# Designing a minibinder against a bacterial immunoglobulin-like domain

The site on this target posed a mixed chemical problem. Its β-strands offered backbone hydrogen bonds and nonpolar side chains, but these lay among charged residues and beside a helix carrying tryptophan, arginine and glutamine. A binder had to cover nonpolar surface without stranding polar groups away from water.

The target was a bacterial spore germination immunoglobulin-like domain-containing protein from an Acidobacteriota bacterium. All structures and binding changes described here were predictions of a computational model, not experimental observations.

Target sequence: MGSLHRAAAVALFVLAAAACDWAKSTDPTPSPTPTPPPNSAHIDLTITPNPIPVKVECPAPTNPDFCLASFSPRVTVQETAGLGGRINSVEVTLRNVTLSKDESKVTLDAAWVARQAGTNRLEAKAGIAFEPVVSGYPIPAAGPRPQLRLILAVQFIDDKSNTLFPTVQADLAF

Starting binder, 64 residues: MSLKEKAREFVKKYHPEFKDSDIKIKYDEDDEKYKVKLENDDDSIQIVYDEDLNFKLAMALKGR

Predicted complex (target, then binder):
Amino acid sequence: MGSLHRAAAVALFVLAAAACDWAKSTDPTPSPTPTPPPNSAHIDLTITPNPIPVKVECPAPTNPDFCLASFSPRVTVQETAGLGGRINSVEVTLRNVTLSKDESKVTLDAAWVARQAGTNRLEAKAGIAFEPVVSGYPIPAAGPRPQLRLILAVQFIDDKSNTLFPTVQADLAF
Amino acid sequence: MSLKEKAREFVKKYHPEFKDSDIKIKYDEDDEKYKVKLENDDDSIQIVYDEDLNFKLAMALKGR
């Protein structure tokens, strides 16, 4: 009795599977015709986490009037329009928001990006990520922590020779 | 102390993966800073000093 019961259930599932295949009576979608590339790339930049947590070492080994701040956000560069290209440079600026001053700027060239991400090439609809580490930034040991902001600007050259300058920013969290 | 010596002491303490790396120095006229670069096989670091050779910023990038 039990063996016949299981055999009947198996046969029913096989027929249902065949019916499901037949229920796709619309032909399988033909291989898609290549979509023409768009006229320009579109780059989304993100900084994670936002705000950026800061590690503080107090006092600084070389000067007791200061502490040293360090932080290491993840930066993601995502192409979303369907046109590839290359990252030519990444500019990282640390701004003191309270004083409306840029404290310092680091420019990372294409070769640096290629070493860190394996390539400076970004294919259509692809992404790359990297983690700049800011370390040893001096802040006053006494008083309130400064309001600092990390600003990231990428120079991207797409495969139609458009130059894009996407930017993103995130505040530091002490 | 020279800028090379400052950068070497900094990486020995905070970024020992670069303790033996060659040091390349450039002056950035737009930012009015010295930019010091050290590299190993996987990673790099750029250290920024002002015109008085005071430390301003270090940025390491970790590769994959």

Each variant was made from the best design up to that point, called the parent, and compared with it.

## The target's helix and the paired strand

The first variant changed binder aspartate 43 to asparagine and alanine 60 to threonine. Asp43, on the third strand, had only grazed target Arg115 and Gln116. Ala60, on the fourth strand, had rested against target Val133 and paired with its backbone. Together the edits were expected to help greatly, and both were carried forward.

Asn43 hydrogen-bonded to target Trp112 and Gln116, while Thr60 kept the alanine's contacts. A neutral amide can both donate and accept hydrogen bonds, and threonine favors strand geometry, so either edit could have contributed.

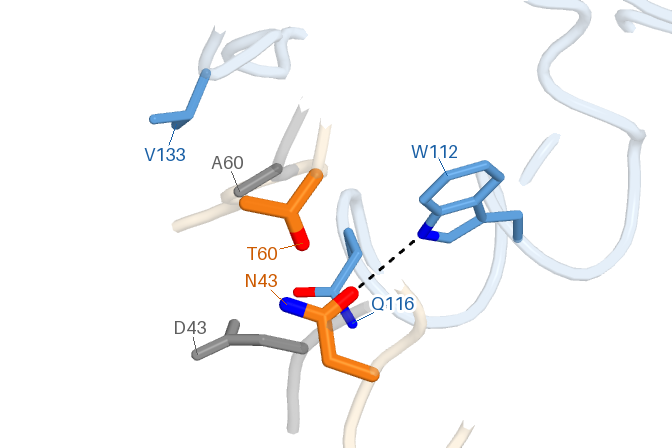
Binder aspartate 43 to asparagine and alanine 60 to threonine, with old side chains gray, new ones orange, and target Trp112, Gln116 and Val133 blue. Only one of the repeated predictions is pictured each time, with dashes for its possible hydrogen bonds; the text counts only contacts that most of the models share.

Next came leucine 61 to glycine, in the binder's terminal loop. The leucine had lain against target Leu108, Trp112, Gln116, Phe130 and Pro132. By the model, this variant was far more likely to bind, and it became the parent.

Gly61 made only faint contact, but binder Gln46 and Ala58 gained hydrogen bonds to the backbone of target Thr107 and Gly136, respectively. Removing a bulky side chain, or freeing the loop to bend, may have let the neighboring strands seat better.

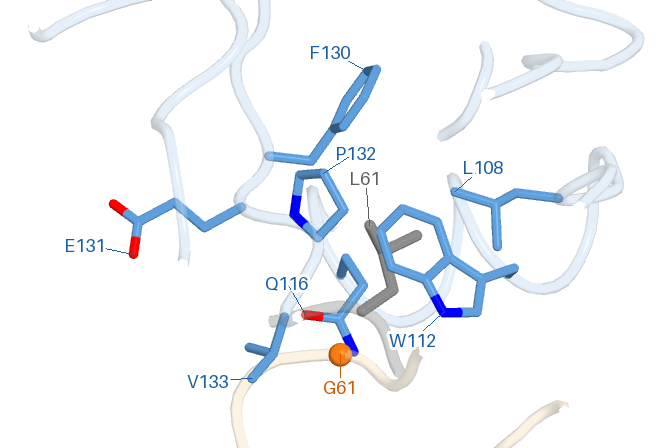
Binder leucine 61 to glycine, with target residues including Leu108, Trp112, Gln116 and Phe130.

In the loop before the binder's fourth strand, phenylalanine 55 to leucine replaced a ring that had touched target Gly136 and Pro138. The edit was predicted to be helpful and was kept.

Leu55 still met Gly136. Binder Phe10 now reached that glycine too, and binder Tyr14 hydrogen-bonded to target Glu57. The smaller nonpolar side chain plausibly allowed the binder's helix a closer approach.

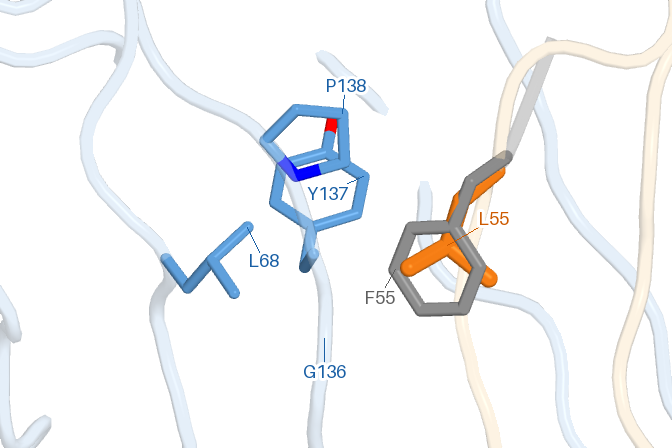
Binder phenylalanine 55 to leucine, beside target Leu68, Gly136, Tyr137 and Pro138.

## The sheet face and its rim

One variant combined binder aspartate 31 to glutamate with glutamine 46 to isoleucine. Asp31, in a loop, had brushed target Lys105, while Gln46, on the third strand, had contacted target Val106 and hydrogen-bonded to the Thr107 backbone. The pair was expected neither to help nor to hurt, so the parent stayed.

Glu31 bonded to the Lys105 backbone, and Ile46 kept the Val106 contact without the hydrogen bond. Gain and loss may have offset each other.

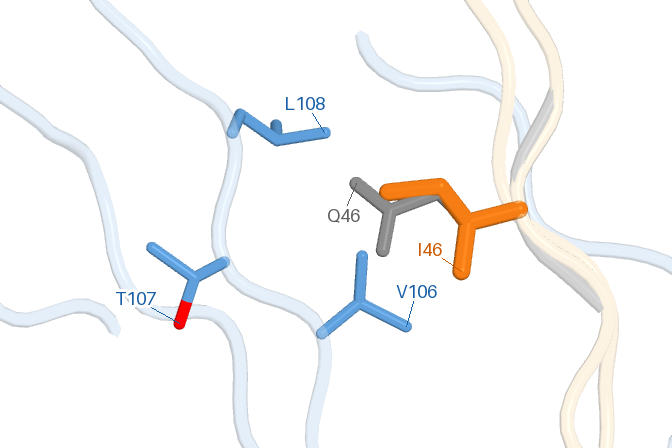
Binder glutamine 46 to isoleucine, with target Val106, Thr107 and Leu108.

On the binder's helix, lysine 13 to arginine altered a residue that had leaned on target Pro61. The edit was predicted to be harmless but brought no advantage and was not kept. Arg13 retained that contact and added a salt bridge to target Glu57, perhaps too exposed to water to be worth much.

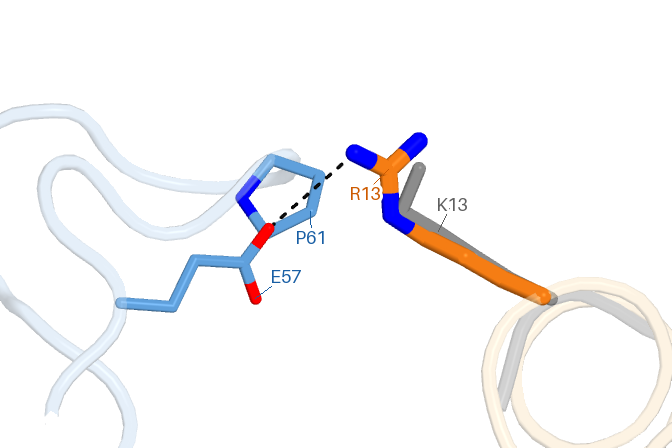
Binder lysine 13 to arginine, near target Glu57 and Pro61.

Arginine 64 to lysine changed the binder's last residue, which had only skimmed target Arg115 and Gln116. The model rated the variant about as likely to bind as the parent, which remained. Lys64 lightly touched Arg115, consistent with a loose chain end where either positive side chain would serve.

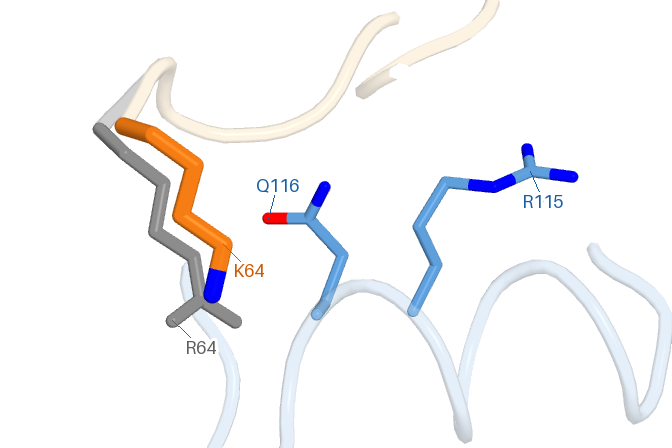
Binder arginine 64 to lysine, with target Arg115 and Gln116.

Binder aspartate 31 to glutamate was then paired with methionine 59 to tyrosine. Asp31 had scarcely reached target Lys105, whereas Met59, on the fourth strand, had nestled among target Val92, Val106, Leu108, Pro132 and Val134. The combination was predicted to be neutral and was set aside.

Tyr59 kept the valines but traded Leu108 and Pro132 for target Lys105 and a hydrogen bond to the Ser104 backbone. Glu31 also bonded to Ser104. The patch apparently accommodated a ring, although the separate effects of the edits were unresolved.

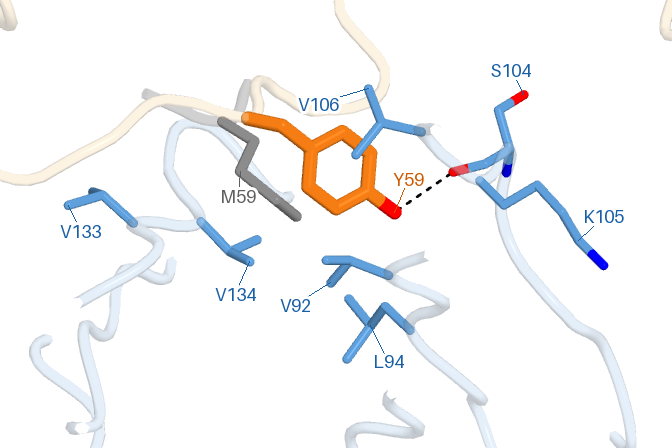
Binder methionine 59 to tyrosine, among target residues including Val92, Ser104, Val106 and Val134.

Binder aspartate 31 to glutamine, made alone, removed the charge from the loop residue at the fringe of target Lys105. It was expected to make little difference, and the parent stood. Gln31 lay more fully against the lysine, but contact at this edge seemed to count for little.

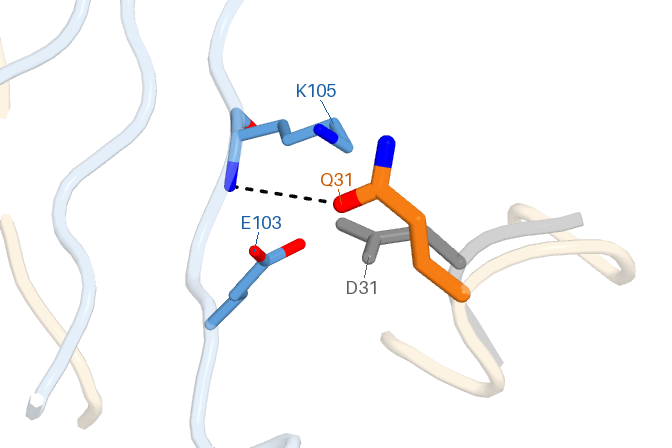
Binder aspartate 31 to glutamine, beside target Glu103 and Lys105.

## The target's strand edges

Leucine 55 to aspartate put a charge where the binder had covered target Gly136. This was predicted to be very harmful, and leucine was retained.

Asp55 lost the glycine contact and only grazed target Pro138, while binder Tyr14 came away from target Pro61 and binder Leu57 from target Tyr137. A carboxylate is costly to remove from water, and this surface probably offered nothing in compensation.

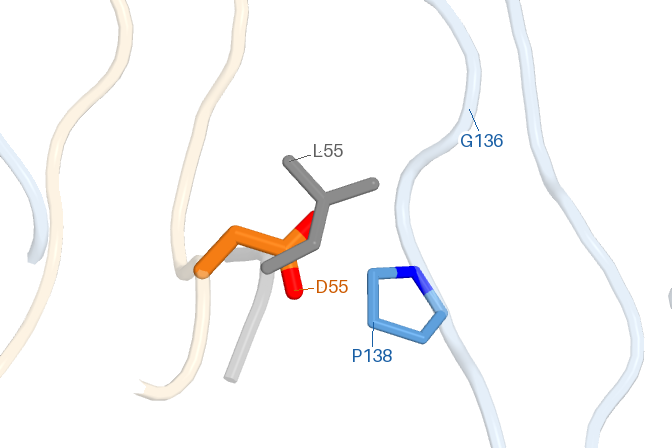
Binder leucine 55 to aspartate, with target Gly136 and Pro138.

On the binder's second strand, lysine 33 to leucine replaced a residue in marginal contact with target Glu103. The variant was less likely to bind, by the model, and was dropped.

Leu33 found no lasting partner on the target. The contacts did not clearly explain the result, though losing a positive charge near target Asp102 and Glu103 may have weakened a longer-range attraction.

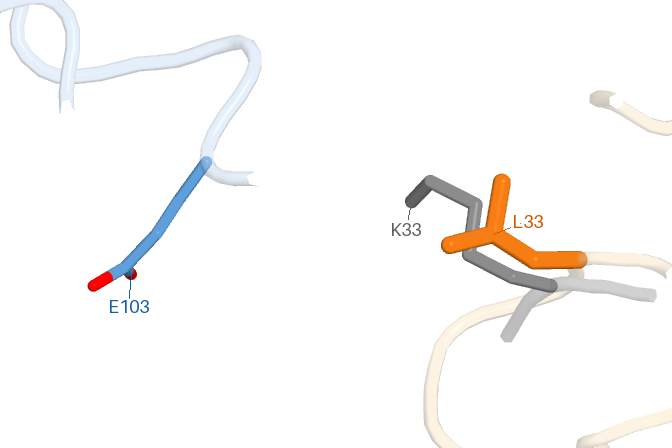
Binder lysine 33 to leucine, near target Glu103.

Alanine 58 to glutamate changed a residue on the binder's fourth strand whose backbone had paired with that of target Ser135. The edit was expected to hurt badly and was not carried forward.

Glu58 touched and hydrogen-bonded to Ser135, but the binder's helix lost contacts with target Gly136, Pro61 and Glu57. The longer, charged side chain probably intruded where that helix approached the target.

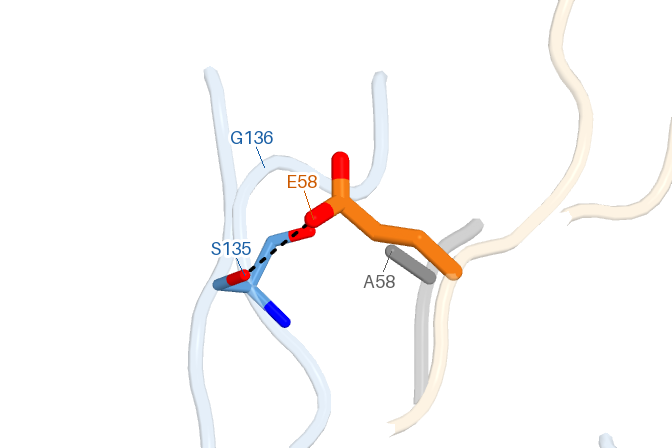
Binder alanine 58 to glutamate, with target Ser135 and Gly136.

Binder asparagine 43 to aspartate and leucine 55 to phenylalanine together restored two starting residues. In the parent, Asn43 had hydrogen-bonded to target Gln116 and Leu55 had covered target Gly136. The model made this variant far less likely to bind, so the parent was unchanged.

Both restored residues kept those contacts, but binder Phe10 left target Gly136 and binder Tyr14 left target Glu57. This mirrored the earlier edit at position 55 and supported the idea that the ring held the binder's helix away. The share owed to Asp43 was not isolated.

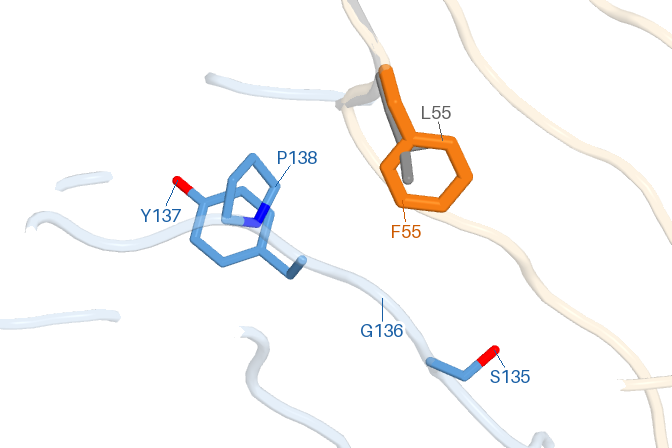
Binder leucine 55 to phenylalanine, alongside target Ser135, Gly136, Tyr137 and Pro138.

## The binder's loops and sheet side chains

Aspartate 41 to proline altered a binder loop residue that had lightly touched target Arg115. It was predicted to be harmless, without benefit, and was not adopted. Pro41 made similarly slight contact, suggesting that this position needed neither its charge nor much flexibility.

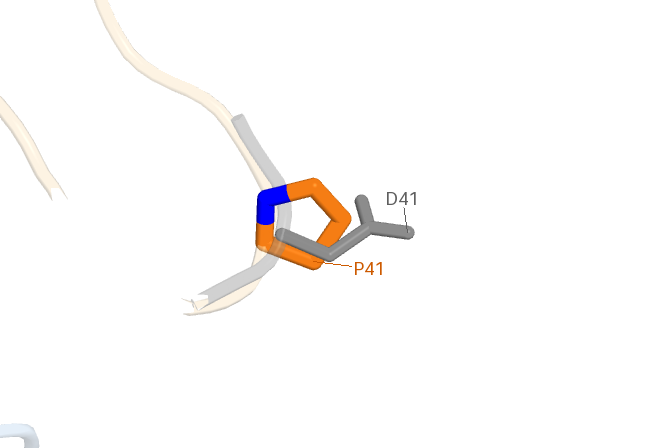
Binder aspartate 41 to proline, with no target residue near enough to be drawn.

Lysine 35 to leucine removed an amine on the binder's second strand that had hydrogen-bonded to the backbone of target Lys105. By the model, binding was no more or less likely, and the parent remained.

Leu35 had no stable target contact, but binder Lys33 gained a bond to the backbone of target Glu103. That may have compensated, or the original bond may have been worth little.

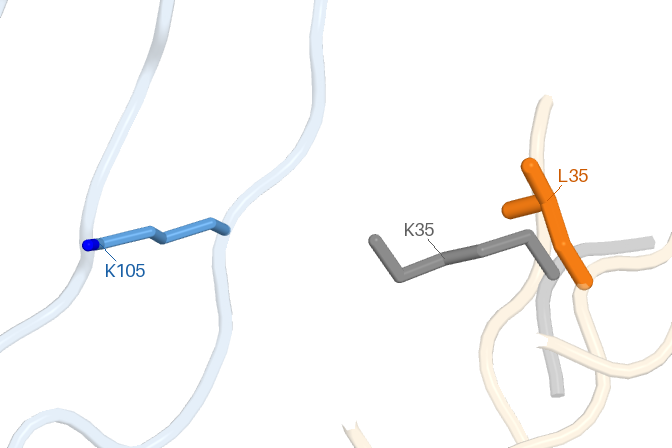
Binder lysine 35 to leucine, beside target Lys105.

On the binder's fourth strand, leucine 57 to glutamine replaced a side chain that had sat against target Leu94, Ser104 and Tyr137. The edit was expected to have little effect and was not kept. Gln57 hydrogen-bonded to Ser104 and touched target Val106, so this partly polar spot apparently accepted either kind of chemistry.

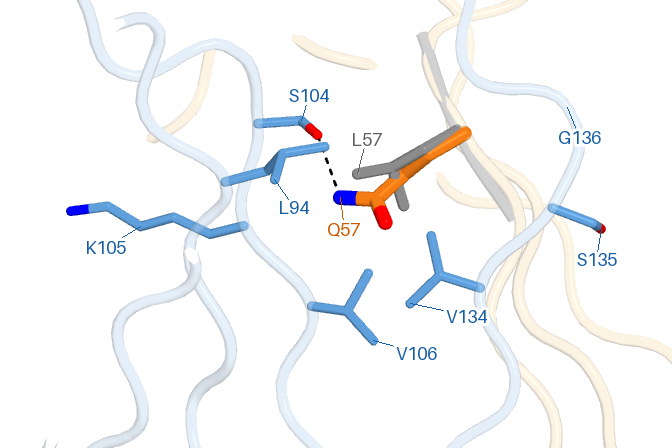
Binder leucine 57 to glutamine, with target residues including Leu94, Ser104 and Val106.

Another variant joined binder aspartate 31 to leucine with valine 48 to isoleucine. Both old residues had brushed target Lys105, and Val48, on the third strand, had also skimmed target Val106. The prediction was neutral, and neither edit was retained. Leu31 settled against Lys105 and Ile48 against Val106, but the extra nonpolar contact was perhaps too peripheral to matter.

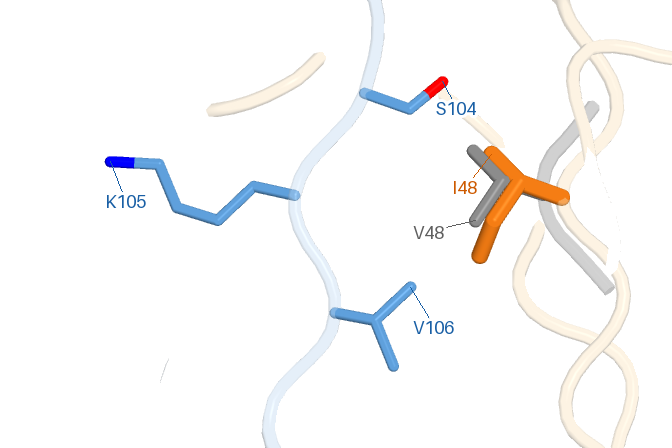
Binder valine 48 to isoleucine, near target Ser104, Lys105 and Val106.

In the binder's terminal loop, lysine 62 to asparagine replaced a residue that had formed a salt bridge with target Glu131, lain along target Val133 and bonded through its backbone to target Gln116. This edit was predicted to be harmful, and lysine stayed.

Asn62 kept the Gln116 bond and hydrogen-bonded to Glu131, but lost the salt bridge and the valine contact. A short, neutral amide seemingly could not replace lysine's combination of charge and hydrocarbon reach.

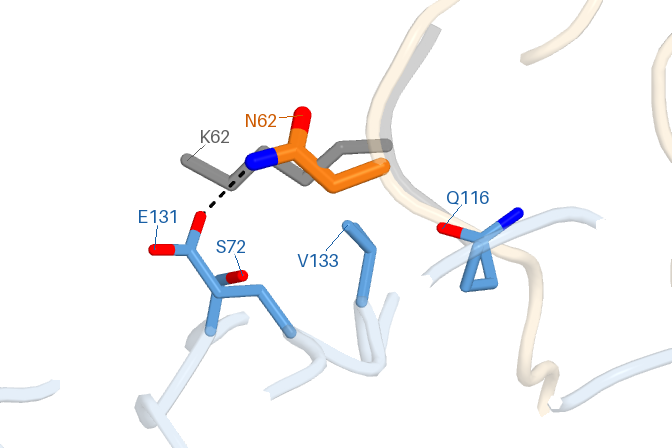
Binder lysine 62 to asparagine, with target Ser72, Gln116, Glu131 and Val133.

Binder lysine 13 to arginine was also combined with leucine 57 to phenylalanine. Lys13 had touched target Pro61, and Leu57 had touched target Leu94, Ser104 and Tyr137. The edits were expected neither to help nor to hurt, leaving the parent in place.

Both new residues kept those contacts, and Phe57 added target Val106 and Val134. Elsewhere, binder Met59 left target Pro132 and binder Lys56 lost its salt bridge to target Asp102. The ring may have redistributed contact without improving the fit.

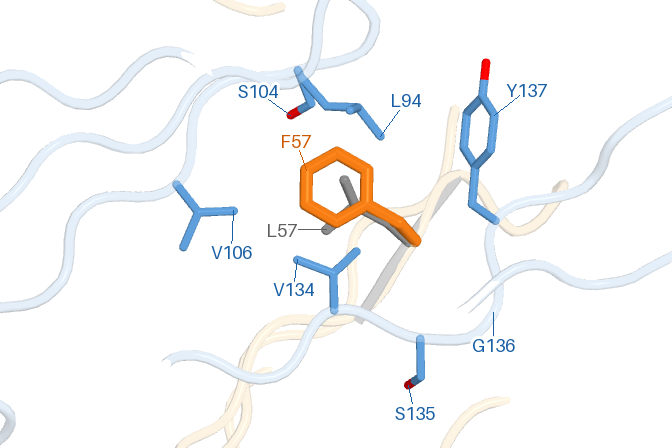
Binder leucine 57 to phenylalanine, among target residues including Leu94, Val106, Val134 and Tyr137.

## The whole interface

The best design carried aspartate 43 to asparagine, phenylalanine 55 to leucine, alanine 60 to threonine and leucine 61 to glycine. By the model, it was far more likely to bind than the starting binder, and its interface was predicted with confidence.

Final sequence: MSLKEKAREFVKKYHPEFKDSDIKIKYDEDDEKYKVKLENDDNSIQIVYDEDLNLKLAMTGKGR

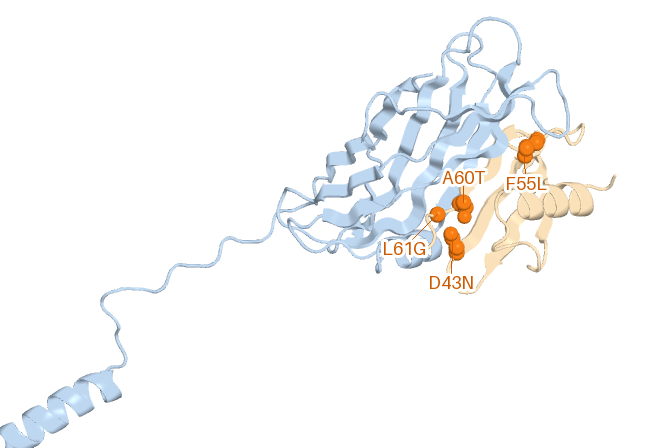
The final complex, with the target pale blue, the binder pale orange and side chains that differ from the start as orange spheres.

The predictions favored a binder whose fourth strand paired with the backbone of target Ser135 and Val133 through Ala58 and Thr60, with a large, mostly nonpolar residue at binder position 59 covering the target's valine patch. They preferred small alanine to glutamate at binder position 58, and glycine to leucine at 61. At binder position 55, leucine was favored over phenylalanine and strongly over aspartate, apparently because it covered target Gly136 while letting binder Phe10 and Tyr14 reach the target.

Among polar residues, the favored design placed Asn43 by target Gln116, although that residue was never varied alone, and kept lysines at binder positions 33 and 62 near target glutamates. Binder position 57 accepted polar or aromatic side chains, and added contacts from positions 13, 31 and 48 brought no predicted gain. The model argued against acidic side chains at binder positions 55 and 58, leucine's bulk at 61, and giving up the lysine at 33 or 62.